Engineer: The target is a D-isomer specific 2-hydroxyacid dehydrogenase NAD-binding domain-containing protein from Rotaria sp. Silwood2, possibly just one domain.

Target sequence: MSDSTIGIVGLGRIGLAIARRLQSMAIKKILYSGTRKKQFDSDEDKQLFSFVPFDQLLEESDFVIISCSLNSQTKNMFDSCAFKKMKKDAILINVSRGEIVDQDALYDALTTGKIAAAGNSNI

Starting antibody Fv, with heavy (H:) and light (L:) chains each numbered sequentially: VH: QVQLVQSGAEVKKPGSSVKVSCKAFGGTFRKLRISWVRQAPGQGLEWMGRIIPDSGYTNYAQKFQGRVTLIADKSTNTAYMELSSLRSEDTAVYYCAGRQFKGGILTDIIWGQGTMVTVSS VL: DIQMTQSPSSLSASVGDRVTITCRASQGIGEFLAWYQQKPEKAPKSLIYAADDLASGVPSRFSGSGSGTDFTLTISSLQPEDFATYYCQQYVSPPRTFGGGTKVEIK

Folding the sequences together gives this model.
């Protein structure tokens, strides 16, 4: 876990809360994507967080965490094209709205072994 | 710091292939992301493609799809760009450029010195 | 492909001048925009990444701004070593296209 690359899609309030929990678990490096980078005051946070494009986040992350809001730009953001760019061993965790993920594409990616696992927090 | 050293200039005939090497020193090769960029004489920069050495994942500009092959040899810390079916308009300086990962977001791009490839009959 | 339109294509300026170069993307690229400086017969050199973050060792007279589609590189007081060609590049998606370049010349 601690040597894994974590990618967070949407570093808003929820994304930051997730990042702080990961930090307490000795995670040293977190990639995040969005349209705007986040300003950090501390050198520790500047080293912890890396602002990267969505495609790069997919290519490099062992864990991909969806915490962005659902809107016209994020609906079906995770489609067949996105899953093709993800690492074979990647785990997808959606803590936001289900419509951000194309469910048919997800099923295909899981059943063909394109990614390792997926989960959500619809509780 | 990471340094990228490229192979020497080449003169090629139309229809042949060229293979340019880019050797990495002073860093962890498999953590690099290596792009290839060319520049024809008097012209601007043109992105050709990118390789992730650890996975072998490649991504090519459509213009070069089918003619360019990017290779990473982790045992020698060397990336290669092979361009086939050469034409006179492929005459250019070819650069490799690597992303240096230092604490994540700090992405210094390290450029090789360039390799002149001249295609003439 | 995302087209990057850079202007002007060339400009003439004197030492001490404020120089502004613009770059426009054909679609939104967020803040994933880099700037490079290239001198004749040399490899490009990174100046700015993520629209406004200076690369290591780059003088503070260089600054970047913008997000979305419109971006600016500014040199606040031009120095003799700044006469070069400048390129923008989007790196949000492949192909990671460059602008056409801006040649900054001595007036």
């Amino acid at each position: 876990m601690s040597d894994s690359t974590i990618g967070i899609v949407g570093l808003g309030r929820i994304g930051l809360a997730i990042a702080r929990r990961l930090q307490s678990m000795a995670i040293k490096k977190i990639l995040y994507s969005g349209t705007r980078k986040k300003q950090f005051d501390s050198d520790e946070d500047k080293q912890l967080f890396s602002f990267v494009p969505f495609d790069q986040l997919l290519e490099e992350s062992d864990f991909v965490i969806i915490s962005c809001s659902l809107n016209s730009q994020t609906k079906n953001m995770f489609d067949s094209c996105a899953f093709k760019k993800m690492k074979k061993d990647a785990i997808l965790i959606n803590v936001s709205r289900g419509e951000i993920v194309d469910q048919d594409a997800l099923y295909d990616a899981l059943t063909t072994g394109k990614i390792a696992a997926a989960g959500n927090s619809n509780i | 710091q990471v340094q990228l050293v490229q192979s020497g200039a080449e003169v090629k005939k139309p229809g042949s292939s060229v293979k340019v090497s880019c050797k990495a020193f002073g860093g962890t090769f498999r953590k690099l992301r290596i792009s290839w960029v060319r520049q024809a004489p008097g012209q601007g920069l043109e992105w050709m493609g990118r390789i992730i050495p650890d996975s072998g994942y490649t991504n090519y500009a459509q213009k070069f799809q089918g003619r360019v092959t990017l290779i990473a040899d982790k045992s020698t810390n060397t990336a290669y760009m092979e361009l086939s079916s050469l034409r006179s308009e492929d005459t250019a300086v070819y650069y490799c450029a690597g992303r240096q990962f230092k604490g994540g977001i700090l992405t210094d791009i390290i450029w090789g010195q360039g390799t002149m490839v001249t295609v003439s009959s | 492909d995302i087209q990057m339109t850079q202007s002007p294509s060339s400009l003439s300026a004197s030492v001490g001048d404020r120089v502004t170069i613009t770059c426009r993307a054909s679609q939104g690229i967020g803040e994933f925009l880099a700037w490079y400086q290239q001198k004749p017969e040399k490899a490009p050199k990174s100046l700015i990444y993520a629209a406004d973050d200076l690369a290591s060792g780059v003088p503070s007279r260089f600054s970047g701004s913008g997000s979305g589609t419109d971006f600016t590189l500014t040199i606040s007081s031009l120095q003799p070593e700044d006469f070069a060609t400048y390129y923008c590049q989007q790196y949000v998606s492949p192909p990671r296209t460059f602008g056409g370049g801006t040649k900054v010349e001595i007036k």

Analyst: Every structure and outcome here is a model's prediction, not a laboratory measurement.

Engineer: How does the first candidate, H:Y57R/H:G104T, fare?

Analyst: It comes out ahead in the prediction and becomes the current lead. In CDR-H2, H:Y57 rested against target E59, whereas the arginine lies along K85 and hydrogen-bonds to the backbone of K84, K85 and M86. In CDR-H3, H:G104 only grazed K29 and S50, while the threonine packs against K29 and makes a backbone hydrogen bond to S50. H:F101 also settles against K29. Either substitution could be responsible.

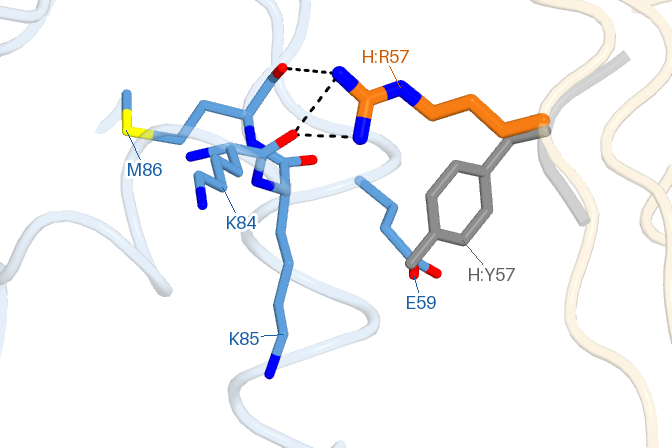
H:Y57R with target E59, K84, K85 and M86, showing the old side chain in gray, the new in orange and target residues in blue. The close-ups each come from a single predicted structure, whose polar contacts are dashed; the text follows the consensus of the predictions, so the two can differ.

Engineer: What about L:F32P, in CDR-L1?

Analyst: It is far less likely to bind, by the model. The phenylalanine covers the target's hydrophobic F51, V52 and P53, and with proline no reliable pose emerges. Losing the broad aromatic ring probably matters, and proline may also distort the loop.

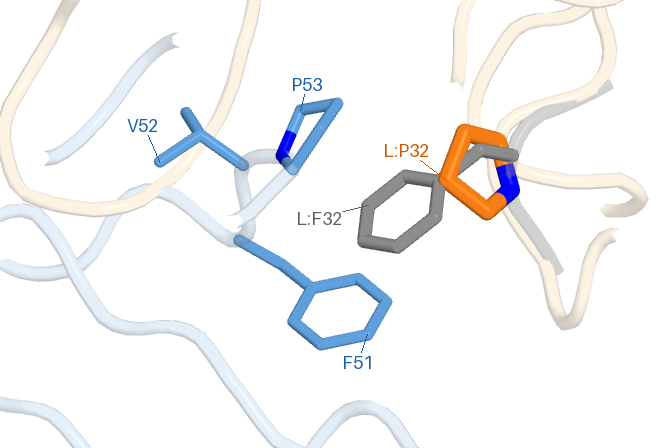
L:F32P laid onto the earlier pose, with target F51, V52 and P53.

Engineer: And H:R50M/L:F32I?

Analyst: That is a large predicted loss, with no trustworthy placement. Methionine cannot keep the salt bridge from H:R50, in CDR-H2, to target E59, and isoleucine replaces the ring over F51, V52 and P53. This pair alone cannot apportion the damage.

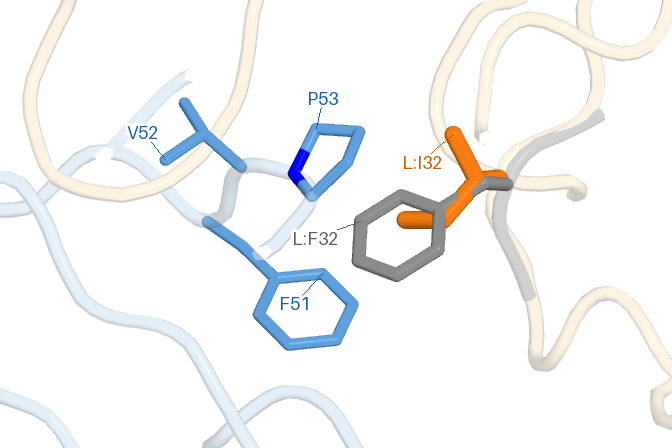
L:F32I overlaid on the earlier pose, beside target F51, V52 and P53.

Engineer: What does H:R33L do in CDR-H1?

Analyst: The modelled interface deteriorates sharply. In the current lead, this arginine hydrogen-bonds to target Q56 and forms salt bridges with E59 and E60. Leucine offers neither charge nor side-chain hydrogen bonds to that acidic helix, which may be why the model cannot settle on a pose.

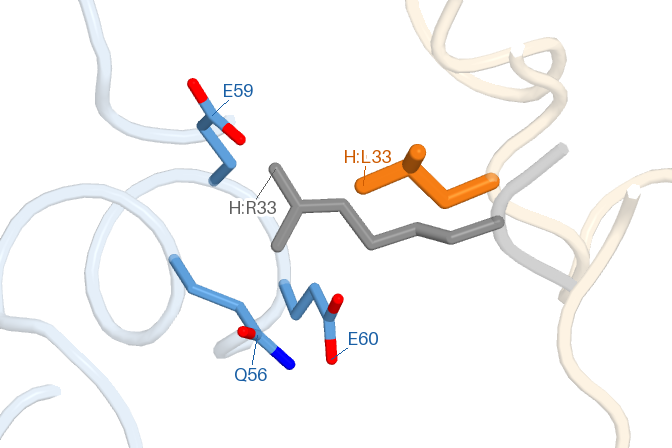
H:R33L with target Q56, E59 and E60.

Engineer: How about L:F32M?

Analyst: It falls far behind in the prediction, and its placement is uncertain. Methionine is hydrophobic but flexible, so F51, V52 and P53 seem to need a particular shape as well as a nonpolar partner.

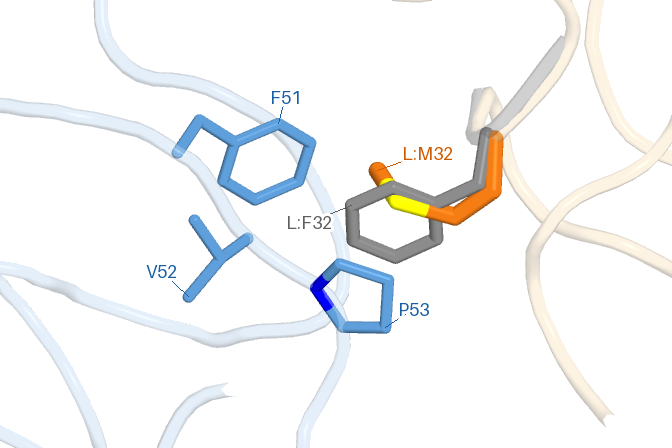
L:F32M placed on the earlier pose, near target F51, V52 and P53.

Engineer: What happens with H:I105F/L:D52I?

Analyst: The pair is predicted to be very harmful, leaving no dependable pose. H:I105, in CDR-H3, only brushes target S50, while L:D52, in CDR-L2, forms a salt bridge with K37. Losing that charge pair is a plausible cause, but so is crowding by the new ring.

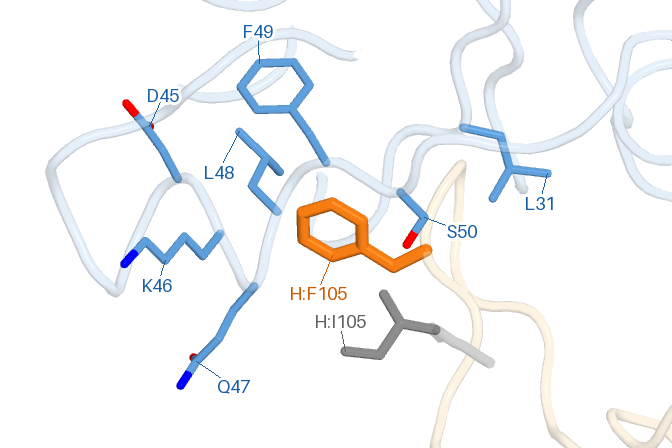
H:I105F laid onto the earlier pose, with target L31 and D45 through S50.

Engineer: And H:K102G, in CDR-H3?

Analyst: This is a predicted gain, and it joins the current lead. The lysine had no consistent contact, the glycine just skims target K29, and H:F101 loses its packing there. Those contacts hardly explain the gain. Removing a positive charge near K29 may help, as might a more flexible loop.

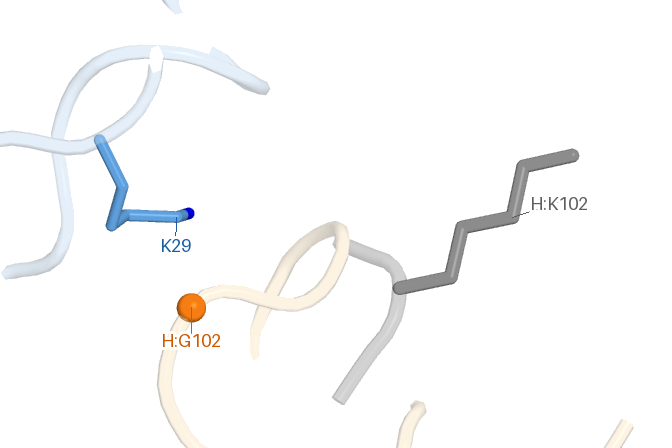
H:K102G beside target K29, with the old binder laid onto the new pose.

Engineer: Where does H:R50N/L:Y91R land?

Analyst: Far behind in the prediction, without a credible pose. Asparagine gives up the salt bridge to target E59, and arginine replaces the CDR-L3 tyrosine ring that rests on P53. Both removals look costly, but their effects cannot be separated.

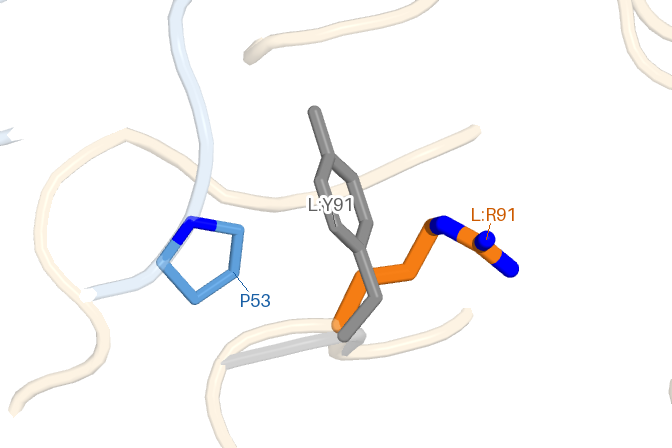
L:Y91R overlaid on the earlier pose, next to target P53.

Engineer: What of H:G103R/L:F32N?

Analyst: Binding becomes much less likely, by the model, which finds no firm placement. H:G103, in CDR-H3, lightly touches target K29 and S50, so arginine could bring crowding and charge repulsion. Asparagine meanwhile offers a small polar group to hydrophobic F51, V52 and P53. Either could be at fault.

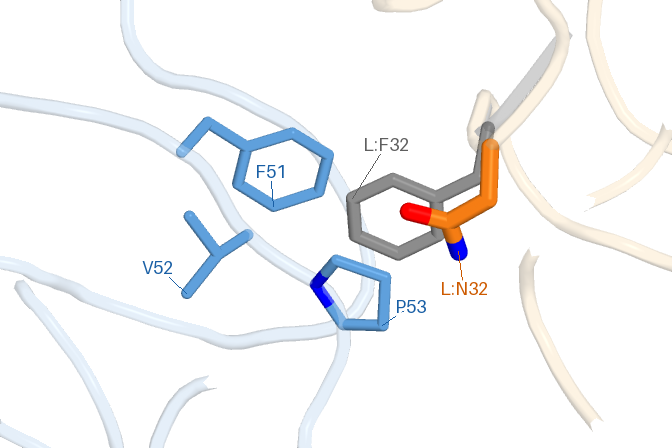
L:F32N with target F51, V52 and P53.

Engineer: How does L:F32L compare?

Analyst: It is a predicted loss, though milder than the other substitutions here so far. Leucine still packs against F51, V52 and P53. Elsewhere, H:K31 gains a salt bridge to target D3, and H:R33 gains one to E59 while losing its packing on E60. Leucine branches at the same carbon as phenylalanine, so it may mimic the ring while covering less surface.

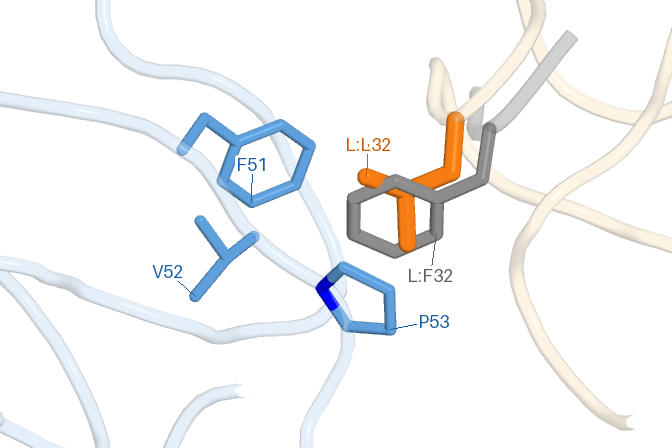
L:F32L against target F51, V52 and P53.

Engineer: And L:E31K, next door in CDR-L1?

Analyst: The model predicts it to be severely harmful and yields no convincing pose. The glutamate forms a salt bridge with target R36 and a hydrogen bond to the backbone of K37. Lysine probably turns attraction to this basic loop into repulsion.

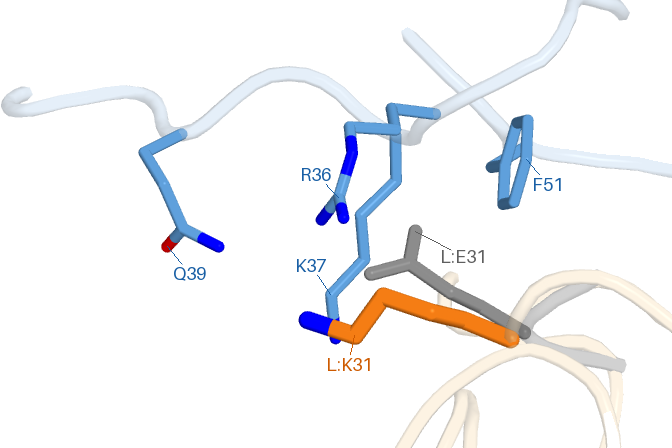
L:E31K laid onto the earlier pose, with target R36, K37, Q39 and F51.

Engineer: What about L:E31T?

Analyst: The modelled interface deteriorates, though less than with lysine. Threonine loses the bonds to R36 and K37 and merely grazes F51. That ordering suggests a negative charge is preferred, a neutral group costs something, and a positive charge costs most.

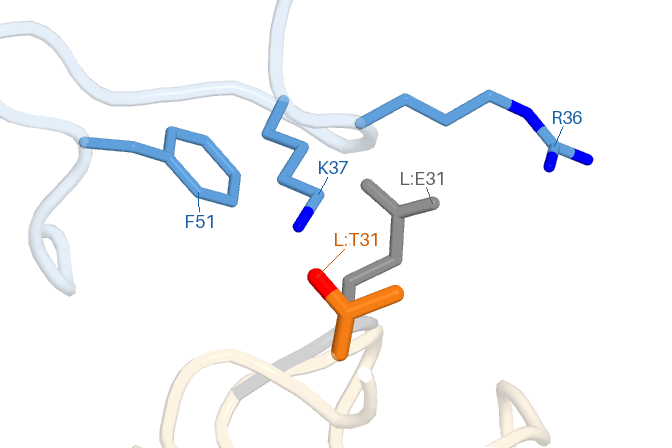
L:E31T with target R36, K37 and F51.

Engineer: How does H:R33S/L:F32N do?

Analyst: It is a heavy predicted loss, with no reliable pose. Serine surrenders the arginine's packing and salt bridge with target E60, and asparagine removes the ring from F51, V52 and P53. Both positions have proved sensitive individually, so both may contribute.

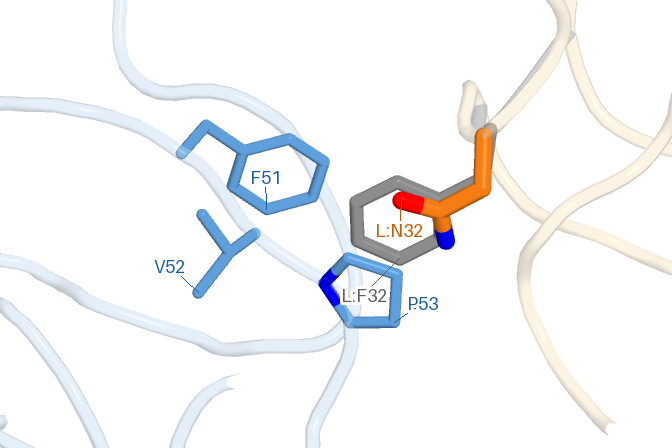
L:F32N beside target F51, V52 and P53.

Engineer: And L:F32I by itself?

Analyst: It comes out far behind in the prediction, again without a settled pose. It may therefore have been enough to sink H:R50M/L:F32I. Isoleucine is leucine's isomer but branches nearer the backbone, which perhaps fits F51, V52 and P53 less well.

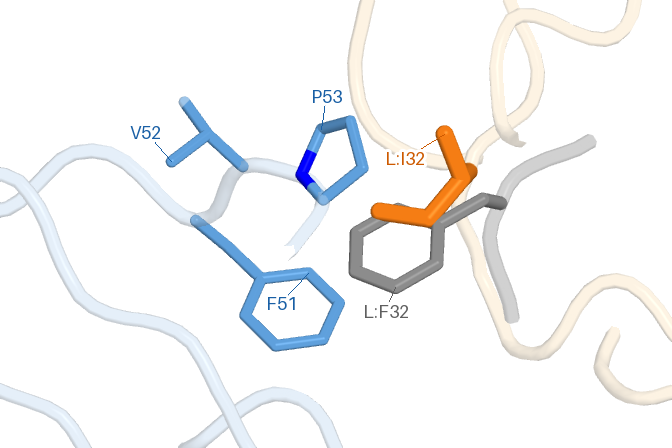
L:F32I with target F51, V52 and P53.

Engineer: What does L:G30I do in CDR-L1?

Analyst: The modelled interface improves, and this becomes the current lead. Glycine made no lasting contact, whereas isoleucine packs against target F51, plausibly extending the hydrophobic patch beside L:F32. The pose also shifts: H:R33 gains packing on Q56 and a salt bridge to E59 while losing its packing on E60, and H:T104 meets K28. The benefit may not be purely local.

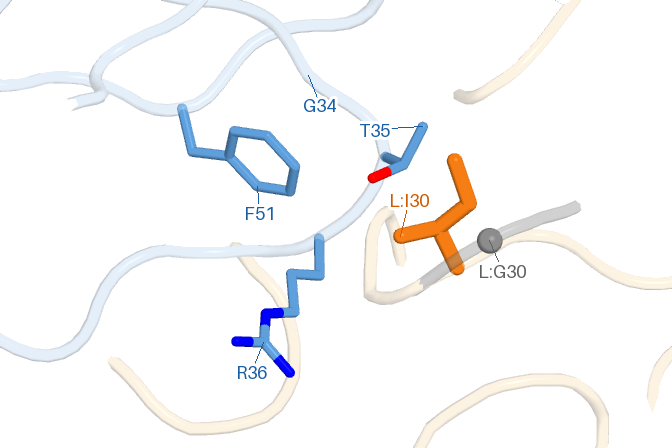
L:G30I with target G34, T35, R36 and F51.

Engineer: Which design is best overall?

Analyst: The one carrying H:Y57R/H:K102G/H:G104T/L:G30I. It is far more likely to bind than the starting design, by the model, although confidence in its interface is only moderate.

Its sequence is: VH: QVQLVQSGAEVKKPGSSVKVSCKAFGGTFRKLRISWVRQAPGQGLEWMGRIIPDSGRTNYAQKFQGRVTLIADKSTNTAYMELSSLRSEDTAVYYCAGRQFGGTILTDIIWGQGTMVTVSS VL: DIQMTQSPSSLSASVGDRVTITCRASQGIIEFLAWYQQKPEKAPKSLIYAADDLASGVPSRFSGSGSGTDFTLTISSLQPEDFATYYCQQYVSPPRTFGGGTKVEIK

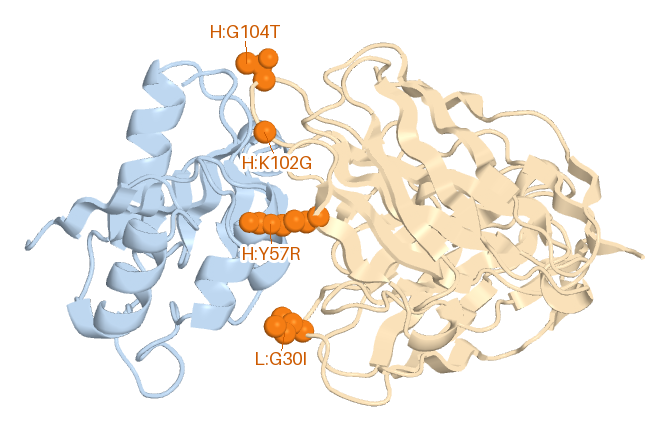
The final complex, with the target in pale blue, the binder in pale orange and the side chains changed from the start as orange spheres.

Engineer: So what does this target want from a binder?

Analyst: The predictions favor hydrophobic cover on F51, V52 and P53, with matching charges on either side. Phenylalanine at L:32 beats every replacement tried, isoleucine at L:30 adds to it, and L:Y91 rests on P53. The basic R36 and K37 loop suits acidic partners, most clearly L:E31, with L:D52 and L:D53 pairing with K37. Acidic E59 and E60 suit arginine at H:33 and probably H:50, although H:R50, L:D52 and L:Y91 are never changed alone. Glycine is favored over lysine at H:102, and H:R57 and H:T104 are supported as a pair. The substitutions to avoid are those that remove the L:F32 ring, strip the charge from H:R33, or neutralize or, worse, reverse the charge of L:E31.